The target is a Barstar (barnase inhibitor) domain-containing protein from Rheinheimera, possibly a single domain of it.

Target sequence: MTDQHNNGSVLLQYIAAPSDAICLAKDGMLIKQTILASLQRHFSFPDYFGENLDAAYDLLLDIVDTLTEPTVWRFCTGSQVTTDYDALANWQQLMQDVMQYAQSKGIKLQVELFIEP

Starting nanobody binder, numbered sequentially rather than by an antibody scheme: QVQLQESGGGLVQAGGSLRLSCAASGNIFSNYIMGWYRQAPGKEREFVAGIRLEKIRYADSVKGRFTISRDNAKNTVYLQMNSLKPEDTAVYYCAAWNLGDLERYWGQGTQVTVSS

A model of the two together, with the target as the first chain:
């Protein structure tokens, strides 16, 4: 049962991730650098994105502005990873800000995080 | 590292105007994402306006009435609020994002109250 009243919070799913989920971890580590790379990969940011990391928010909001239907973005933690929980919390805050922007434009966007055992 | 302080809130009649200021201390780079959010009692915080470089965005509920701007020399972001309505009553928060470091900075908020 989805929590449709979660006020733009990331929906946590404690089950195996669907095949289309983008993993926040790489090489057994979930850290700031792997999170930023996942955003670039999922949204197909240009190669120069790493040189202008502050542009990622604008790129995410540009994508939100194009959405015409209720949309779900799916991410996963990966299994058996060493996690920087401060970095993960900051990723959650970024996604919450993006969902809050979507709400301000009347656009339904849900972000899901699959937390794999 | 970055501290944000809002000012300029107050009580104003419907149809009136206020200008909010957000003074930053520390290293605010021109490419940081700066924004205004608001929260009314019992409601969720909502996006109001954002600025990065020359890119500006507004919530639909304020577009045409509010203007965000930045003065890099003063390390300050502004929100000019015109044609205020009672529904604009909220605590207004300034925020900054350093996405490269996944760091978010918030001010303490300033109260805006719009009387009918």

All structures and binding outcomes here were computed, and none was measured.

R52Y, in the binder's CDR2, was predicted to destabilize the complex. The arginine had lain against target D54, A55 and D58, forming a salt bridge with D58. Tyrosine kept only the packing against D58. Binder K55 and R57 picked up salt bridges to that aspartate, and the backbone of binder Y58 gained a hydrogen bond to target K105, but these did not make up the difference. Reduced coverage of this acidic helix may have been the cost. The starting design remained the parent.

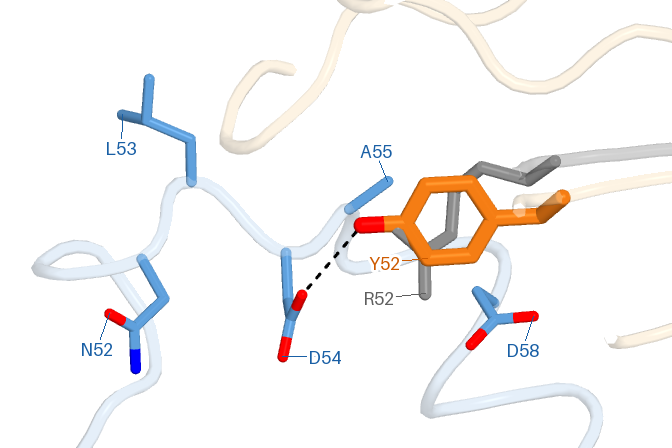
R52Y beside target D54, A55 and D58, with the old side chain in gray, the new one in orange and target residues in blue. Throughout, dashed lines are the polar contacts of just the one model drawn; only those that persist from model to model count as bonds in the text.

R104K, in CDR3, was predicted to be neutral. Lysine preserved the arginine's salt bridge with target D97 and also packed against that residue, while binder R57 gained a salt bridge to target D58. Either positive side chain seemed able to serve D97. With no clear gain, the substitution was not kept.

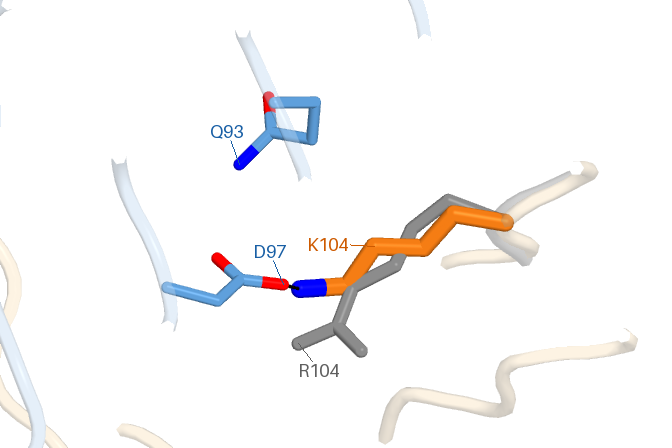
R104K with target Q93 and D97.

With G100S, also in CDR3, predicted binding was stronger. The glycine had only grazed target K32, L36, L53 and D54, whereas the serine made a backbone hydrogen bond to K32. Binder A59 came to rest against target S104, and binder R104 against target Q93, although packing on target A55, A56 and I35 was lost. Glycine has a backbone too, so the new bond suggests that the loop sat differently, perhaps because serine allows fewer conformations. This mutant became the parent.

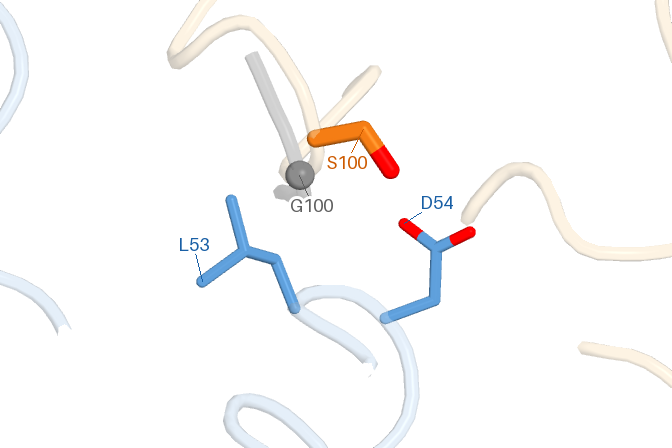
G100S next to target L53 and D54.

The predicted effect of Y32V, in CDR1, was negative. Neither tyrosine nor valine made a lasting contact with the target, so direct interactions do not explain the result. Elsewhere, binder R45 lost its backbone hydrogen bond to target Q100 and binder R52 stopped packing on target D54, while binder I33, Y37 and L99 found new contacts. The aromatic ring may have helped support the binding loops. The parent kept Y32.

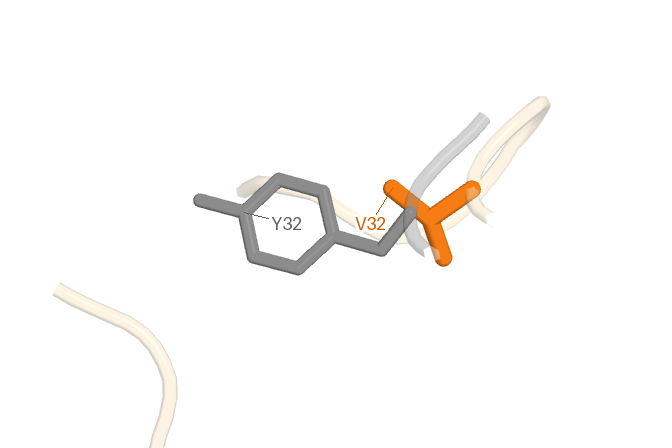
Y32V, with no target residue near enough to be drawn.

W97Y, in CDR3, was predicted to be strongly deleterious and was dropped. The tryptophan only brushed target D54 and D97 in the parent, though in the starting design it had packed on Q93 and L94 and hydrogen-bonded to D97. The tyrosine mutant could not be placed reliably on the target. The parent's light contacts hardly account for so large a loss, and one possibility is that the bigger indole ring held CDR3 in shape.

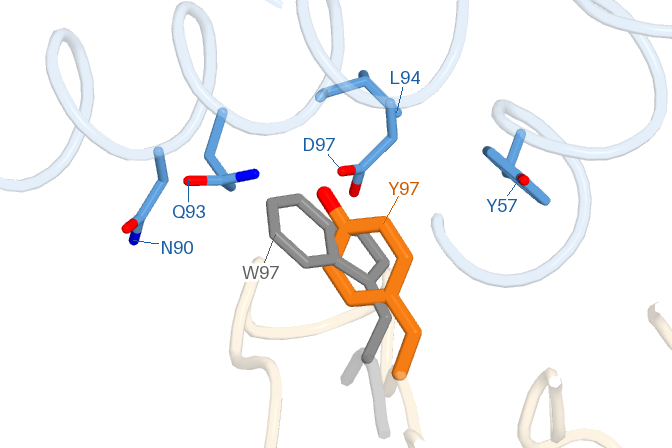
W97Y among target Y57, N90, Q93, L94 and D97.

A59N, in CDR2, left predicted binding essentially unchanged. Asparagine rested against target S104 just as alanine had, and its amide found no hydrogen-bond partner on the target. The backbone bond from binder R45 to target Q100 disappeared. There appeared to be room for a somewhat larger polar residue but no reward for it, and alanine stayed.

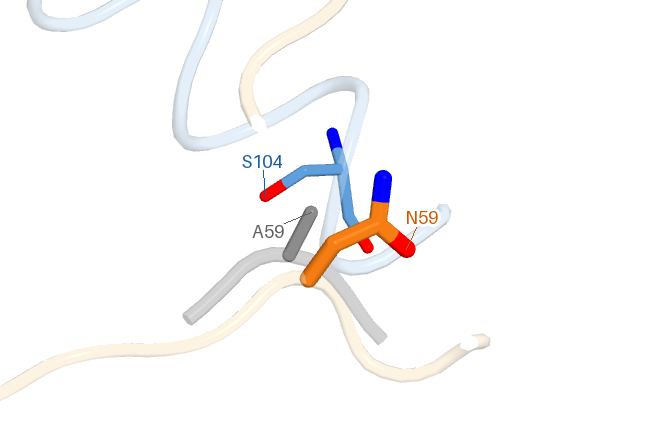
A59N beside target S104.

Y58F/D101N, spanning CDR2 and CDR3, was predicted to destabilize the complex severely. In the parent, binder Y58 made only glancing contact with target K105, as did binder D101 with target N90. The mutant, lacking a hydroxyl and a negative charge, gave no dependable binding pose. D101 had paired with target K32 in the starting design, so its charge may have mattered, but the substitutions were not tested separately and neither can be singled out. Both were discarded.

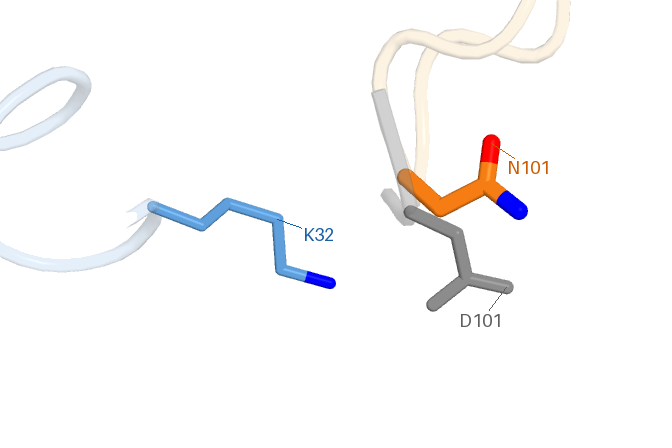
D101N, from the Y58F/D101N mutant, near target K32.

For I33V/D101E, in CDR1 and CDR3, the predicted effect was neutral. Valine maintained the isoleucine's packing on target Y57 despite being a carbon smaller. Glutamate, which reaches farther than aspartate, formed a salt bridge with target K32 where the parent had only skimmed N90. Binder R52 and L99 regained contact with target A55 and A56, respectively, and binder A59 left target S104. The new ion pair brought no net benefit in this combination, so the parent was unchanged.

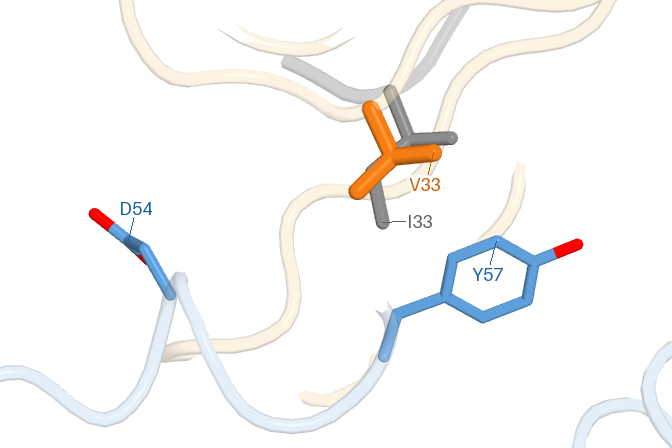
I33V, from the I33V/D101E mutant, with target D54 and Y57.

D101Y made predicted binding weaker. In place of the aspartate's faint contact with target N90, the tyrosine made a backbone hydrogen bond to target K32. However, binder A59 lost its packing on target S104, and binder R104 its packing on target Q93. Taken with the asparagine and glutamate mutants, this was consistent with a preference for an acid near target K32, though those two each carried a second substitution. D101 was retained.

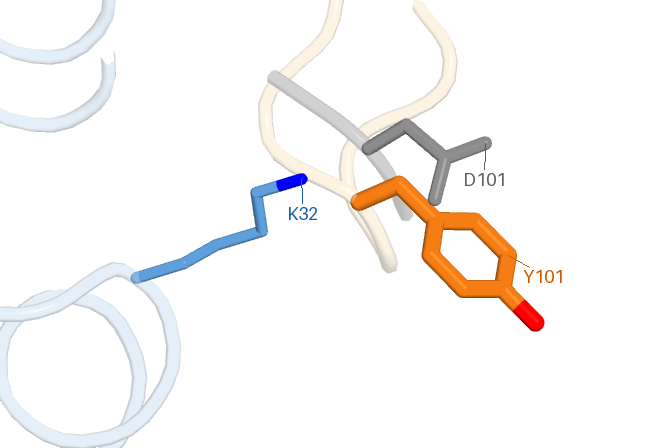
D101Y beside target K32.

N31H/R57N, in CDR1 and CDR2, had a large negative predicted effect. Histidine hydrogen-bonded to and packed on target D54, which binder N31 had hardly reached. Binder R57, however, had formed salt bridges with target D58, D62 and D65, as well as a hydrogen bond to the D58 backbone. Asparagine lost all of these and kept only the packing on target L61 and Y101. Removing a positive charge from this acidic cluster is the likelier cause, although the pairing leaves the histidine's own effect unknown. Neither substitution was carried forward.

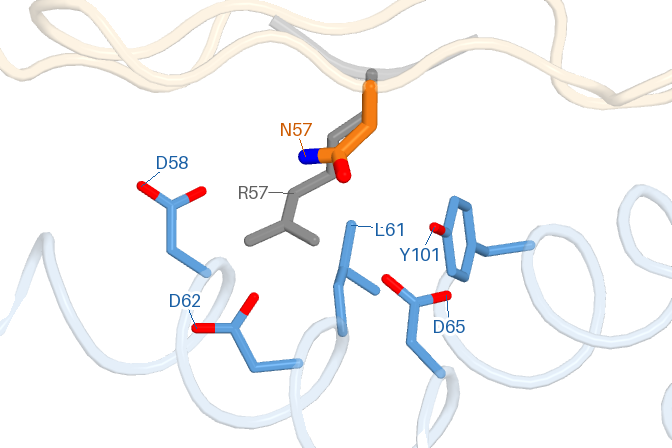
R57N, from the N31H/R57N mutant, with target D58, L61, D62, D65 and Y101.

R57K/L102A, in CDR2 and CDR3, was predicted to stabilize the complex. Lysine gave up the arginine's interactions with target D58 but kept the salt bridges to D62 and D65 and the packing on L61 and Y101. That chemistry suits the site, since a hydrocarbon stem can lie on nonpolar residues while the charged tip reaches the acids. Alanine at binder position 102 largely withdrew from target N90, where leucine had packed, and framework Y37 gained contact with target Q100. These contacts do not clearly explain the gain, and it cannot be assigned to either substitution alone. Both joined G100S in the new parent.

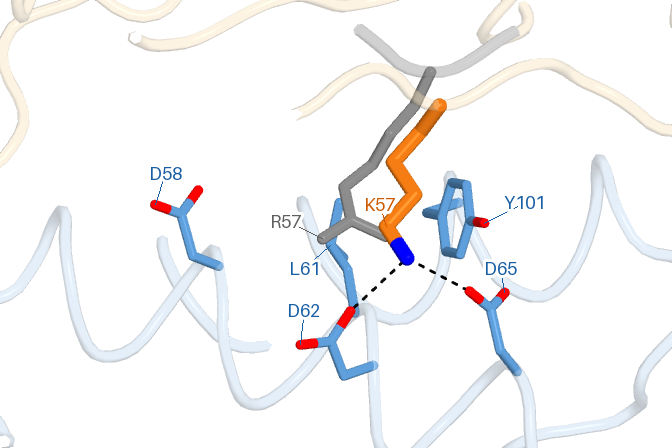
R57K, from the R57K/L102A mutant, with target D58, L61, D62, D65 and Y101.

R52Y, tried again on this parent, was predicted to be neutral. The salt bridge from position 52 to target D58 was lost as before, but this time tyrosine packed on both D54 and D58, as the arginine did. Binder K55 again formed a bridge to D58, and the binder Y58 backbone bonded to target K105. Keeping contact with D54 may be why the same substitution cost less in this background. Arginine stayed in the parent.

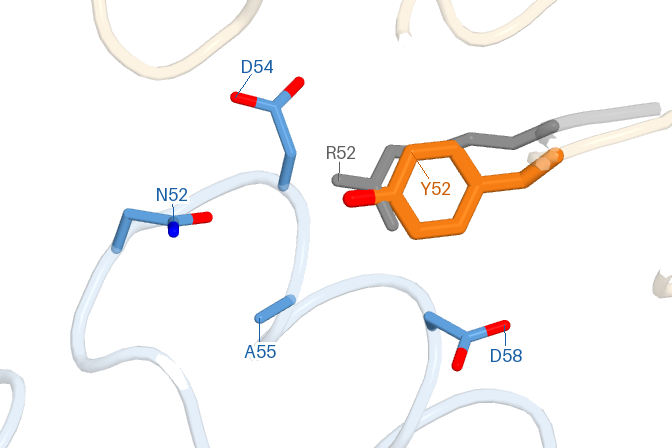
R52Y near target N52, D54, A55 and D58.

L99F, in CDR3, produced no appreciable change in predicted binding. Leucine packed on target L53, D54 and Y57 and made a backbone hydrogen bond to D54. Phenylalanine kept all of that, extended to target Q93, L94 and D97, and added a backbone bond to N90. Meanwhile, binder W97 lost its packing on target D97 and binder R104 came away from target Q93. The larger ring seemed to take over surface from its neighbors, which would explain the lack of a net gain. It was not adopted.

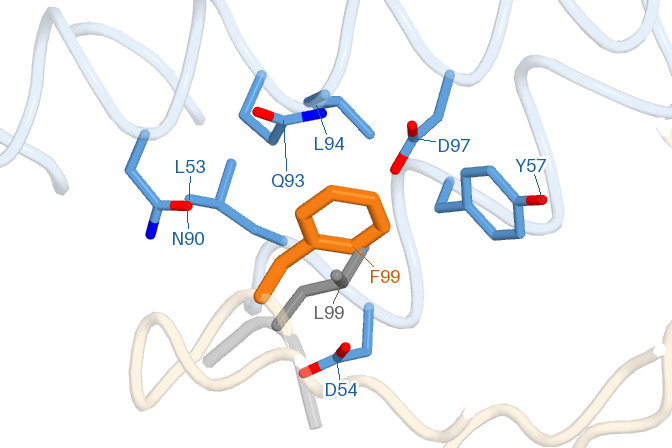
L99F among target L53, D54, Y57, N90, Q93, L94 and D97.

Predicted binding was far weaker for R52N/K57S, both in CDR2. This removed the arginine's salt bridge to target D58 and the lysine's bridges to D62 and D65, along with their packing. The nanobody moved to a different pose, in which its N52 hydrogen-bonded to target Y85 and its S57 lay against target T82. Short neutral side chains apparently could not hold CDR2 on the acidic helix, though the share of each is unknown. The parent stood.

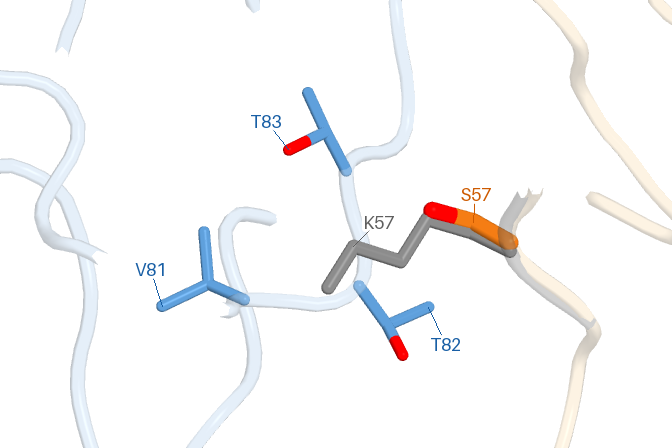
K57S, from the R52N/K57S mutant, near target V81, T82 and T83, with the old binder superimposed on the new pose.

K55I, in the same loop, was predicted to be highly deleterious. The lysine had packed against target D58 and formed a salt bridge with D62, and with isoleucine no trustworthy pose emerged. A branched hydrocarbon offers nothing to those carboxylates and could shield them from water, which plausibly explains the loss. K55 was retained.

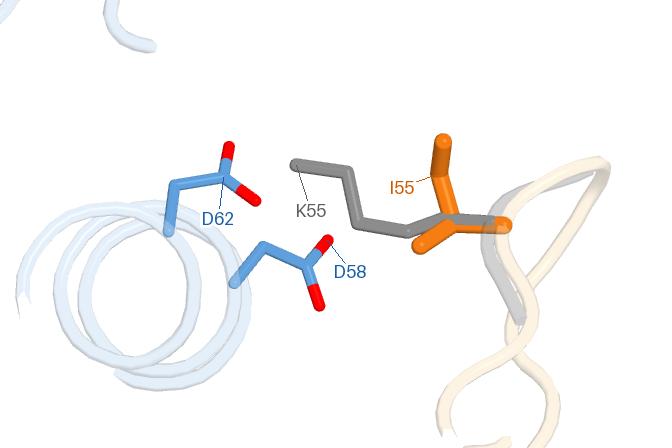
K55I with target D58 and D62, shown with the mutant superimposed on the parent's pose.

S100Y was predicted to destabilize the complex greatly. In the current parent, the serine hydrogen-bonded to the backbone of target L53 and engaged target D54 through both its side chain and its backbone. The tyrosine mutant had no well-defined placement on the target. Since glycine had been accommodated and serine had done better, this spot probably lacks room for a ring, and tyrosine's hydroxyl would sit too far out to make the same bonds. Serine stayed.

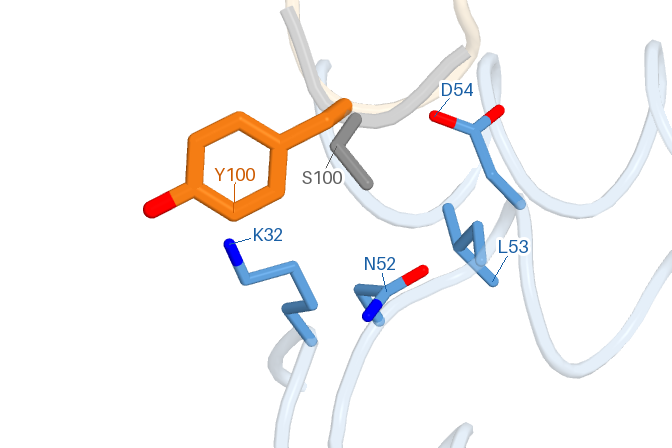
S100Y with target K32, N52, L53 and D54.

The predicted effect of R52S was negative. Serine made a hydrogen bond to target D58 but lost the arginine's salt bridge there and its packing on D54 and D58. Added packing of binder K55 on target D62 did not compensate. Alongside the tyrosine mutants, this suggested that position 52 benefits from enough bulk to cover both aspartates, and not just from charge. The parent kept R52.

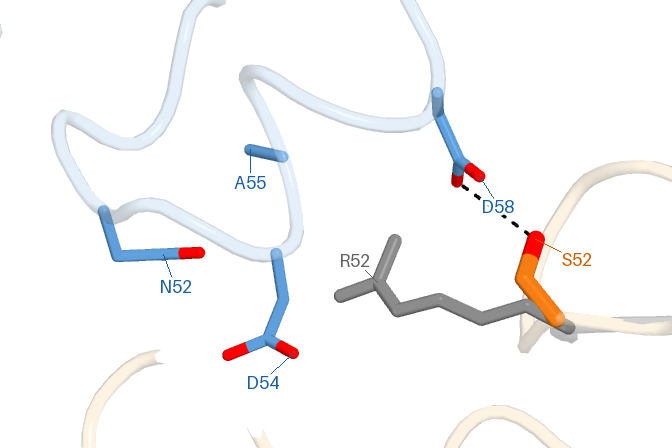
R52S near target N52, D54, A55 and D58.

L99R/R104Y, both in CDR3, was predicted to weaken binding drastically. Binder L99 had sat against target L53, D54 and Y57, while binder R104 packed on target Q93 and paired with D97. No credible pose was found for the mutant. It put a charge into a largely nonpolar site that had accepted leucine and phenylalanine, and removed one from a site that had accepted arginine and lysine. Either change could have been responsible, and neither was kept.

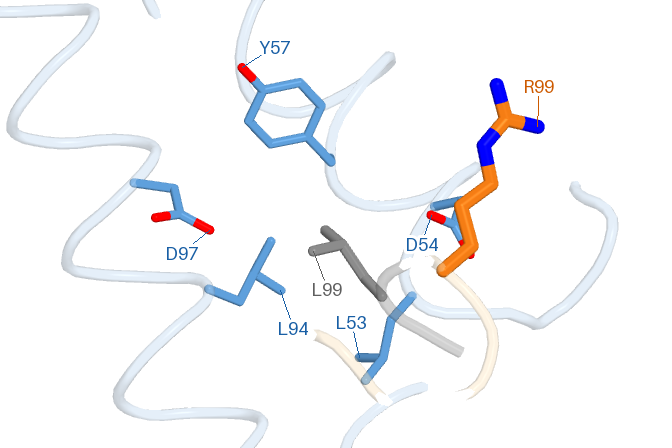
L99R, from the L99R/R104Y mutant, with target L53, D54, Y57, L94 and D97, superimposed on the parent's pose.

The best design overall was R57K/G100S/L102A. Its predicted binding was much stronger than that of the starting nanobody, and its interface was modelled with confidence.

Final sequence: QVQLQESGGGLVQAGGSLRLSCAASGNIFSNYIMGWYRQAPGKEREFVAGIRLEKIKYADSVKGRFTISRDNAKNTVYLQMNSLKPEDTAVYYCAAWNLSDAERYWGQGTQVTVSS

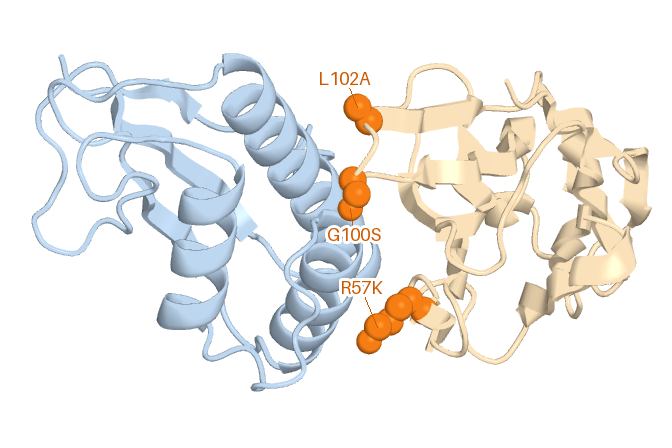
The whole final complex, with the target in pale blue, the binder in pale orange and the side chains that differ from the start as orange spheres.

For this target, the predictions favor above all a positively charged CDR2 facing target D58, D62 and D65. That means lysine at binder position 55, a long basic residue at 57 that also lies across target L61 and Y101, and arginine at 52, where tyrosine was tolerated in only one background. In CDR3 they favor tryptophan at 97, leucine or phenylalanine at 99 against target L53 and Y57, a small hydrogen-bonding serine at 100 beside target D54, and arginine or lysine at 104 for target D97. An acid at 101 appears safest, while leucine at 102 was dispensable, at least alongside K57.

The modelled interface also rests on binder I33 against target Y57, and on framework residues that were never varied: Y37 and R45 at target Q100, F47 on target Y101 and S104, and D60 at target S104 and K105. The predictions argue against short neutral or aliphatic replacements for the CDR2 charges, a bulky ring at 100, shrinking W97 or Y32, and probably a charge at 99. Additional contacts were not enough in themselves, and helped little when neighboring residues lost theirs.